Mutating an antibody Fv against a pilus assembly protein

The target is a pilus assembly protein from Gammaproteobacteria.

Target sequence: MKVLFDLNILLDVMQQREAFYAASAAALSKSLNKECEGLVPGRAVTTLHYLLSRYTNKQKADEGIDFLLDHFVVVNAESDVFRNARQLAMKDFEDAVVASIAAKAGCDVIVTRNINDFKQSPVPALLPQEFLERLS

Starting design: VH: QVQLVQSGAEVKKPGASVKVSCKASGYTFTDYYIHWVRQAPGQGLEWVGWINPNSGRTFYAQKFRGRVTMTRDTSISTAYMELSRLRSDDTAVYYCARIEKYFFFPYIEYWGRGTLVTVSS VL: QAVLTQPPSVSGAPGQRVTISCTGSSSNSIIAAGAHWYQQLPGTAPKLLIYGDKYRPSGVPDRFSGSKSGTSASLAITGLQAEDEADYYCQSSEPITRALVFGGGTQLTVL

Folding the sequences together gives this model.
């Protein structure tokens, strides 16, 4: 079971977003516990380092990224992914790139809070709570 | 420099209540959860609960529900833990603790020095 | 109900290496969410020693190291010194509730 975690799921935990933290943390914990294979897009890695650096310091940002890399597989996009994303009938181009990465990596699901943006995705998108229910 | 300064030791009789204070300095008080952890003499660490100082929302360990109340006063950057209907096995050092905000899962970065509460007849 | 199991005591001679284990119950896997370690010297508050399985805060000597494998975490102390005689606690957390879970503690004696 391969799962792509969208950036907002990581941010819910890293920024302690009270409304979303519990479900997003539980979903990420399934990958940490090896109940699924957790993947993240490469852009999420650089964005997290930037945010951690601004809100803490470089050392904690470096350590946070090392923790992420120890527990998740990073997947990047090449030209073919971007070309495929341009062909998806998806409203947000960044979300189309995420969907195309997930498809090329053979992901079973995408975990995100932006379900409506993924209606046209070749890989089904689940809310964190829906993902947790599927694994149980 | 982050500091958590706790109120002094207390001696109470069974059935009474105690209210322990924890004054925070060196950071934005409302940005970090405060946890309370106790340690009976010769025993290990036991989690009591947390408070979000921004919202006032709390969550308590099941063992303490109905007897513990955690509050805060944001104007003086102070958290409180009140434990009621005290019994002798509530004798412990009570620590307040601040959680690191910007990591995947919470750990305690700063501890108060502890407040000894002695319950004896 | 999450449980973290530590040996109640370990001992070593000065200069030796000791390890302290911390094992989560199979039913909750909370160790995989991050294992943290605290040192408590006699008569003092606990102090953060290791966070995020293996990271040392500033001021913690590099002879203290942490590791994790599956549902088990380990604290290693090399070059054992008399001042290392203390109680050591592992900690993890419940992701949904943010409840903290502590191990029972390990008393380290330096012989």
């Amino acid at each position: 079971m391969k799962v792509l975690f969208d950036l907002n799921i990581l941010l819910d935990v890293m920024q302690q977003r009270e409304a979303f933290y519990a479900a997003s943390a539980a979903a990420l914990s399934k990958s940490l516990n090896k109940e699924c294979e957790g993947l993240v897009p490469g852009r999420a890695v650089t964005t997290l380092h930037y945010l951690l650096s601004r809100y803490t310091n470089k050392q904690k940002a470096d350590e946070g990224i090392d923790f992420l890399l120890d527990h998740f597989v990073v997947v990047n996009a090449e030209s073919d992914v971007f070309r495929n994303a341009r062909q998806l009938a998806m409203k947000d181009f960044e979300d189309a790139v995420v969907a195309s990465i997930a498809a090329k990596a053979g992901c079973d699901v995408i975990v995100t809070r932006n379900i409506n943006d993924f209606k046209q995705s070749p890989v089904p998108a689940l809310l964190p709570q829906e993902f947790l229910e599927r694994l149980s | 420099q982050v500091q958590l300064v706790q109120s002094g030791a207390e001696v109470k009789k069974p059935g009474a209540s105690v209210k322990v204070s924890c004054k925070a300095s060196g950071y934005t008080f409302t940005d970090y959860y405060i946890h309370w952890v106790r340690q009976a003499p010769g025993q290990g660490l036991e989690w009591v609960g947390w408070i979000n100082p921004n919202s006032g929302r709390t969550f308590y360990a099941q063992k303490f529900r109905g007897r513990v109340t955690m509050t805060r006063d944001t104007s003086i950057s102070t958290a409180y833990m009140e434990l009621s209907r005290l019994r002798s096995d509530d004798t412990a050092v009570y620590y307040c603790a601040r959680i690191e905000k910007y990591f995947f899962f919470p750990y305690i970065e700063y501890w108060g020095r502890g407040t000894l509460v002695t319950v004896s007849s | 109900q999450a449980v973290l199991t530590q040996p109640p005591s370990v001992s070593g001679a000065p200069g030796q290496r000791v390890t302290i284990s911390c094992t989560g119950s199979s039913s909750n896997s909370i160790i995989a969410a991050g294992a943290h370690w605290y040192q408590q010297l006699p008569g003092t508050a606990p102090k953060l020693l290791i966070y995020g399985d293996k990271y040392r805060p500033s001021g913690v000597p590099d002879r203290f190291s942490g590791s994790k494998s599956g549902t088990s975490a380990s604290l290693a102390i090399t070059g054992l010194q008399a001042e290392d005689e203390a109680d050591y606690y592992c900690q993890s957390s419940e992701p949904i509730t943010r409840a903290l879970v502590f191990g029972g503690g390990t008393q380290l004696t330096v012989l």

Nothing here is measured in an assay: all structures and effects on binding are a model's predictions.

The first step is heavy F103Y, in CDR-H3 (numbering is sequential along each chain), and predicted binding is essentially unchanged. The phenylalanine rests against target F67, whereas the tyrosine only grazes target V13, M14, Q16 and F67. Next door, heavy F104 picks up target V13. The added hydroxyl appears to find no useful partner, and the starting design remains the running best.

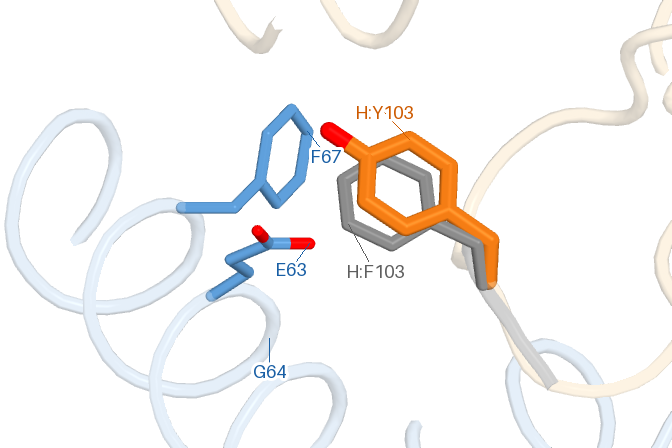
Heavy F103Y near target E63, G64 and F67, with the old side chain in gray, the new one in orange and target residues in blue. Dashes in these pictures mark polar contacts in a single prediction; the description keeps to bonds found in a majority of the models.

Light P95L, in CDR-L3, greatly improves predicted affinity for the target. Proline lies against target A25 and S29. Leucine keeps the A25 contact and makes a backbone hydrogen bond to target Y21. CDR-H3 adjusts too: heavy Y102 gains target L52, heavy F104 trades target L68 for V13, and heavy F103 loses target F67. Replacing proline frees the backbone and supplies a longer nonpolar side chain, both of which may help the loop settle against this target helix. The mutation is carried forward.

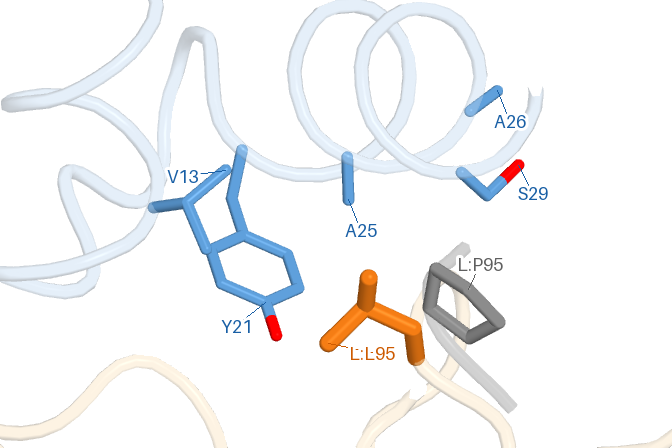
Light P95L with target V13, Y21, A25, A26 and S29.

In terms of predicted binding, light I96V is an improvement over the running best. Isoleucine at this CDR-L3 position touches target A22 and A26, and valine reaches target A25 as well. Alanines make a low, nonpolar patch on a helix, and the shorter side chain probably fits it more snugly. The valine is kept.

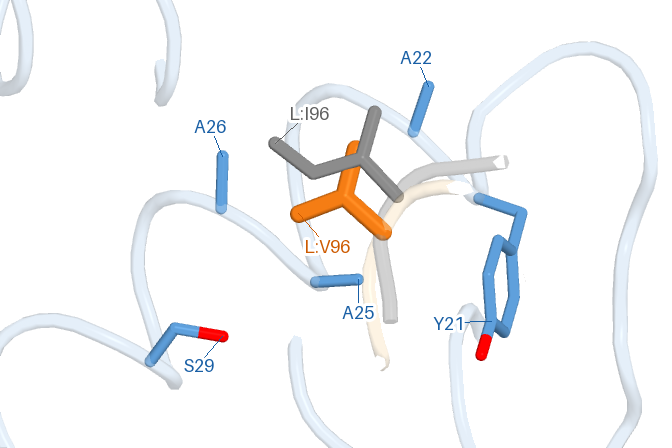
Light I96V with target Y21, A22, A25, A26 and S29.

For light Y55L, in CDR-L2, the computed change in binding is a large decrease. Tyrosine and leucine both lean on target E63, so the contacts alone do not explain the drop. A flat ring with a polar edge may suit this acidic surface better than a branched hydrocarbon does. The tyrosine stays.

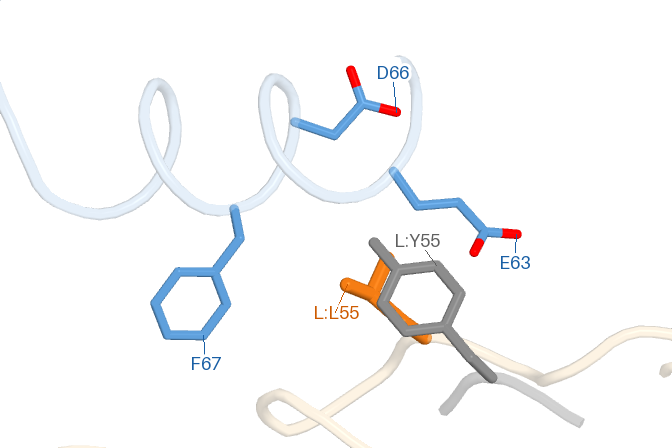
Light Y55L beside target E63, D66 and F67.

The next step pairs heavy P106L, in CDR-H3, with light S29N, in CDR-L1, and together they improve modelled affinity. Neither residue at heavy 106 has a lasting target contact, and light 29 only brushes target N33 before and after. The differences lie elsewhere. Heavy K101 gains a hydrogen bond to the backbone of target V13 and packing against target Y21, while heavy F104 reaches target F72. Target E18 loses its hydrogen bonds from heavy N52 and S55 and its packing with heavy R57. Removing the proline may let CDR-H3 reseat itself, but neither mutation can be credited separately. Both join the running best.

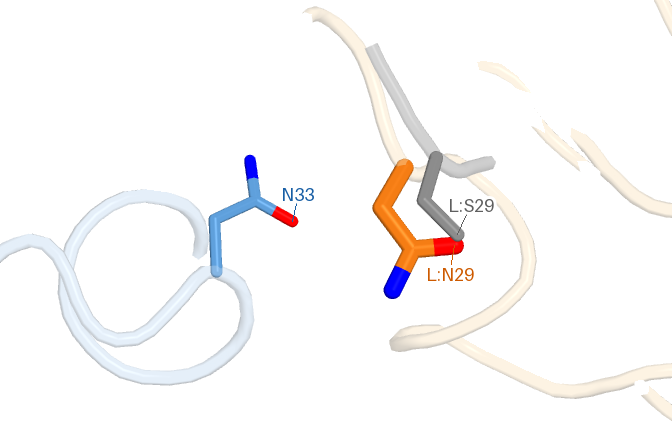
Light S29N beside target N33.

As for expected binding, light Y51V with light L95N is a setback from the running best. The framework residue light Y51 lies against target E63 and hydrogen bonds to it, and valine does neither. Light L95 by now touches target V13 and A25. Asparagine gives up that packing, keeps the backbone bond to target Y21 and adds a hydrogen bond to target S29. Heavy K101 also lets go of target V13 and Y21. New contacts, including a salt bridge from heavy E100 to target K60, apparently do not compensate. Either mutation could be responsible, and both are dropped.

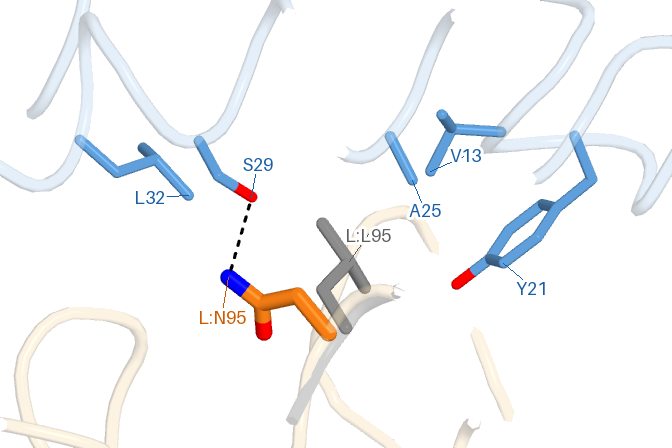
Light L95N with target V13, Y21, A25, S29 and L32.

For heavy R57N with light I31L, the predicted change in binding is negligible. Heavy R57, in CDR-H2, now only skims target E18, and asparagine makes no persistent contact. Light 31, in CDR-L1, has no steady hold on the target with either side chain. There seems to be little at stake at either position, and the running best stands.

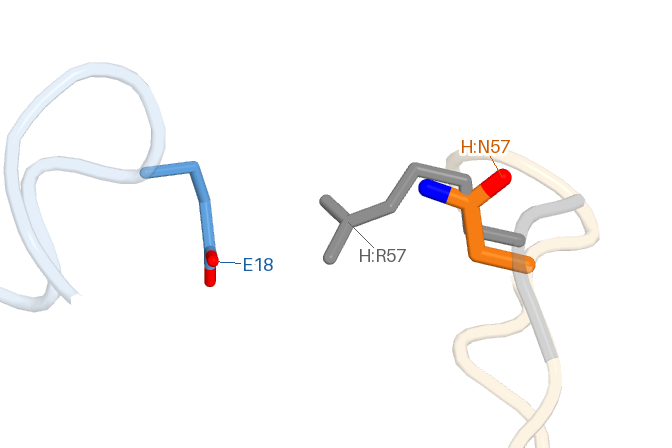
Heavy R57N near target E18.

Light R98G, in CDR-L3, weakens predicted affinity. The arginine does several jobs, forming a hydrogen bond to target Q16 and a salt bridge with target E18 while lying against target Y21. Glycine has no side chain for any of them and may also loosen the loop. Hydrogen bonds from heavy Y33, K101 and Y102 to target E18, V13 and K60, respectively, disappear too, although heavy E100 gains target K60 and heavy Y102 gains target E63. The arginine is retained.

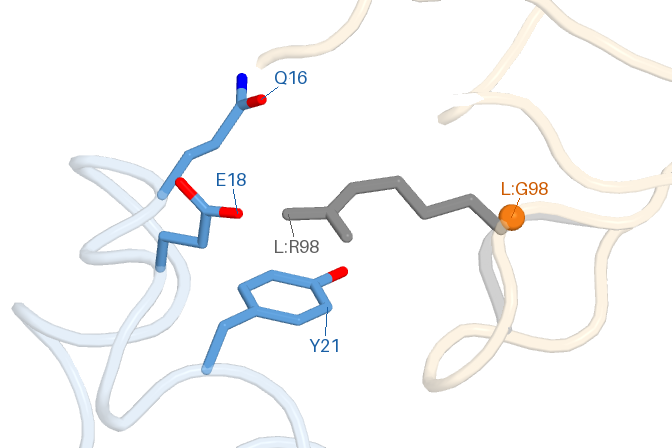
Light R98G with target Q16, E18 and Y21.

In terms of modelled binding, heavy R57D with light Y55H is neither a gain nor a loss. Aspartate gives up the arginine's faint contact with target E18, while histidine sits against target E63 as tyrosine does. Set beside the leucine result, this suggests that a flat, partly polar ring matters at light 55, though the accompanying mutation clouds the comparison. Neither is adopted.

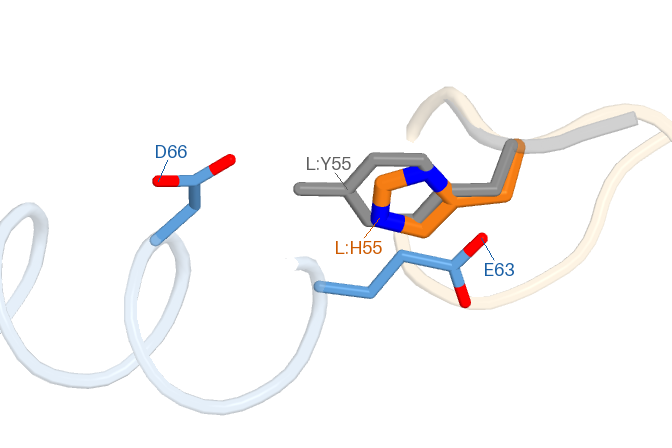
Light Y55H beside target E63 and D66.

For heavy R57N on its own, the model predicts about the same binding. Again only the glancing contact with target E18 is lost. This arginine forms a salt bridge with that glutamate in the starting design, but it appears dispensable in the current interface. The running best is unchanged.

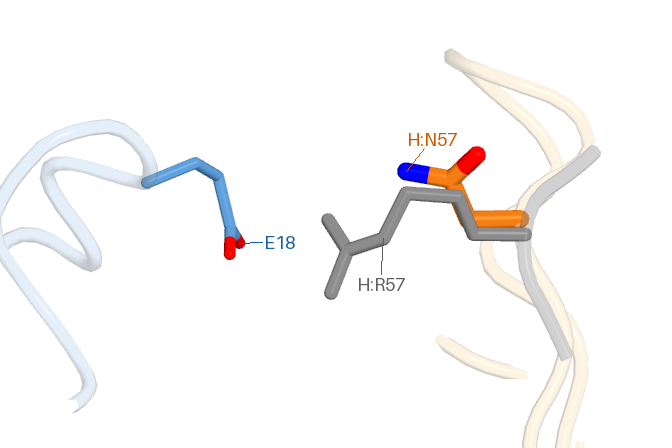
The heavy R57N mutation with target E18.

Light L95V lowers expected affinity for the target. Valine preserves the backbone hydrogen bond to target Y21 but no longer packs against target V13 and A25. Heavy K101 loses target V13 and Y21, and heavy F104 loses target F72. Since valine and asparagine both keep the backbone bond, that bond seems insufficient by itself, and leucine's nonpolar reach probably matters too. Leucine stays.

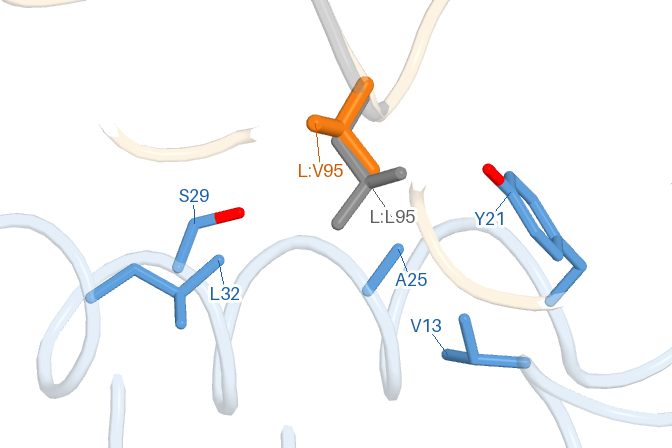
Light L95V with target V13, Y21, A25, S29 and L32.

Judged by predicted binding, heavy F103V with light Y55R falls behind the running best. Heavy F103 is much more engaged than at the first step, nestling among target M14, L48, L52, G64, F67 and L68. Valine leaves that hydrophobic pocket and merely grazes target K60. At light 55, arginine rests against target D66 in place of E63, and heavy K101 again loses its hold on target V13 and Y21. Emptying the pocket is a plausible cause, but this step cannot separate the mutations. Neither is kept.

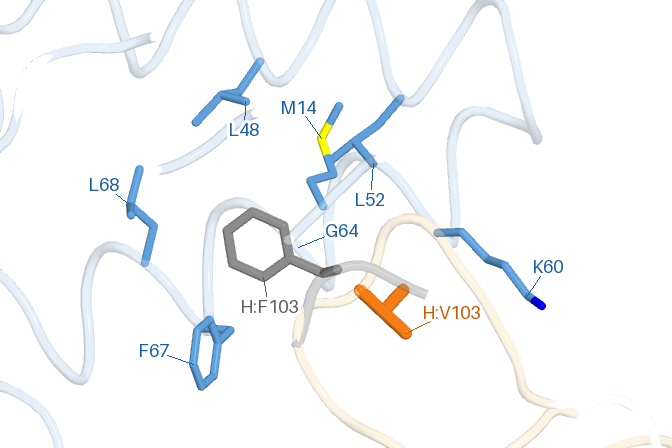
Heavy F103V with target M14, L48, L52, K60, G64, F67 and L68.

For light S93A, in CDR-L3, computed binding shows no real change. Neither serine nor alanine is in steady contact with the target, so the hydroxyl seems to matter little to the interface. The running best keeps its serine.

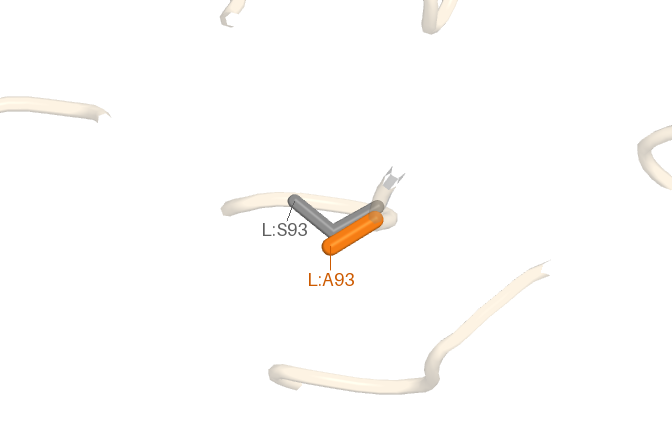
Light S93A, with no target residue close enough to be drawn.

Heavy F104N and heavy F105Y, both in CDR-H3, together weaken predicted affinity. Heavy F104 spans target V13, L28, F67 and F72, whereas asparagine holds only F67. At heavy 105, either ring meets target F67. Heavy K101 loses target V13 and Y21 and heavy F103 loses target L68, while light Y55 gains a hydrogen bond to target D66. A small polar amide is probably a poor match for so greasy a patch, although a cost from the tyrosine cannot be excluded. Both phenylalanines remain.

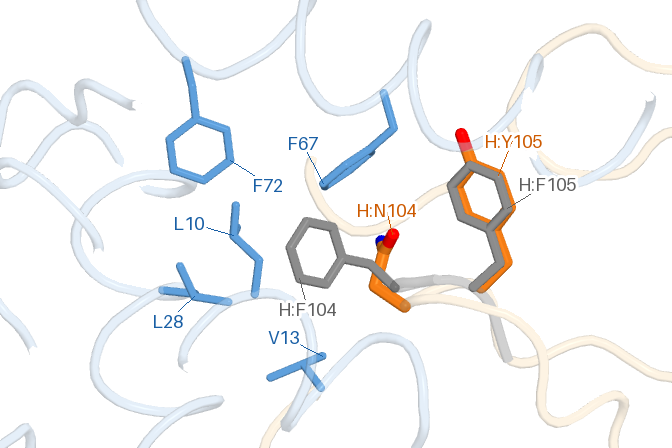
Heavy F104N and F105Y with target L10, V13, L28, F67 and F72.

In terms of computed binding, light Y55I is a loss relative to the running best. Isoleucine still touches target E63, but light Y51 stops packing against that residue and heavy K101 comes away from target Y21. As with leucine, an aliphatic side chain seems unable to stand in for the ring, and the mutation is discarded.

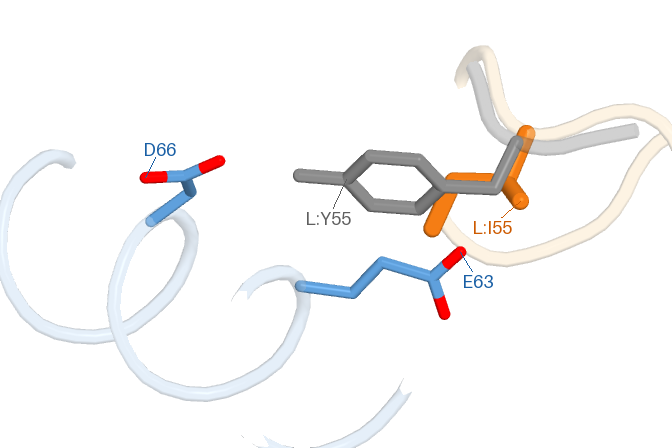
Light Y55I beside target E63 and D66.

The best design overall carries heavy P106L and light S29N, P95L and I96V, and is predicted to bind far better than the start, with a confidently modelled interface.

Final design: VH: QVQLVQSGAEVKKPGASVKVSCKASGYTFTDYYIHWVRQAPGQGLEWVGWINPNSGRTFYAQKFRGRVTMTRDTSISTAYMELSRLRSDDTAVYYCARIEKYFFFLYIEYWGRGTLVTVSS VL: QAVLTQPPSVSGAPGQRVTISCTGSSSNNIIAAGAHWYQQLPGTAPKLLIYGDKYRPSGVPDRFSGSKSGTSASLAITGLQAEDEADYYCQSSELVTRALVFGGGTQLTVL

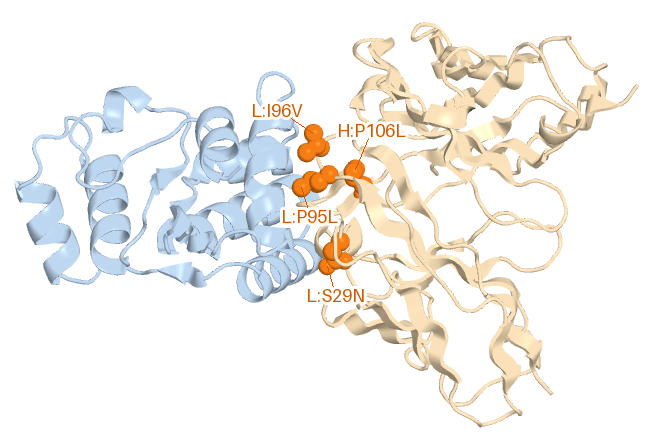
The whole final complex, with the target in pale blue, the binder in pale orange and the side chains that differ from the start as orange spheres.

Against this target, the predictions favor an aromatic CDR-H3 laid into the hydrophobic surface of the helices. Heavy F103 occupies the pocket around target M14, L48, L52 and L68, and heavy F104 covers target V13, L28, F67 and F72. Heavy Y102 and F105 flank them, and heavy K101 bonds to the backbone of target V13. In CDR-L3, the predictions favor nonpolar side chains of matched size: leucine at light 95 to reach target V13 and A25, and the compact valine at light 96 against the target's alanines.

Around this core, the favored design has arginine at light 98 for target Q16, E18 and Y21, tyrosine at light 51 and a flat ring at light 55 for target E63, and light K54 paired with target D70. The substitutions tried at heavy 57 and light 31 and 93 make little predicted difference. The changes to avoid are aliphatic residues at light 55, a shorter side chain or proline at light 95, and glycine at light 98. On the less direct evidence of paired mutations, the predictions also disfavor replacing the rings at heavy 103, heavy 104 or light 51 with small side chains.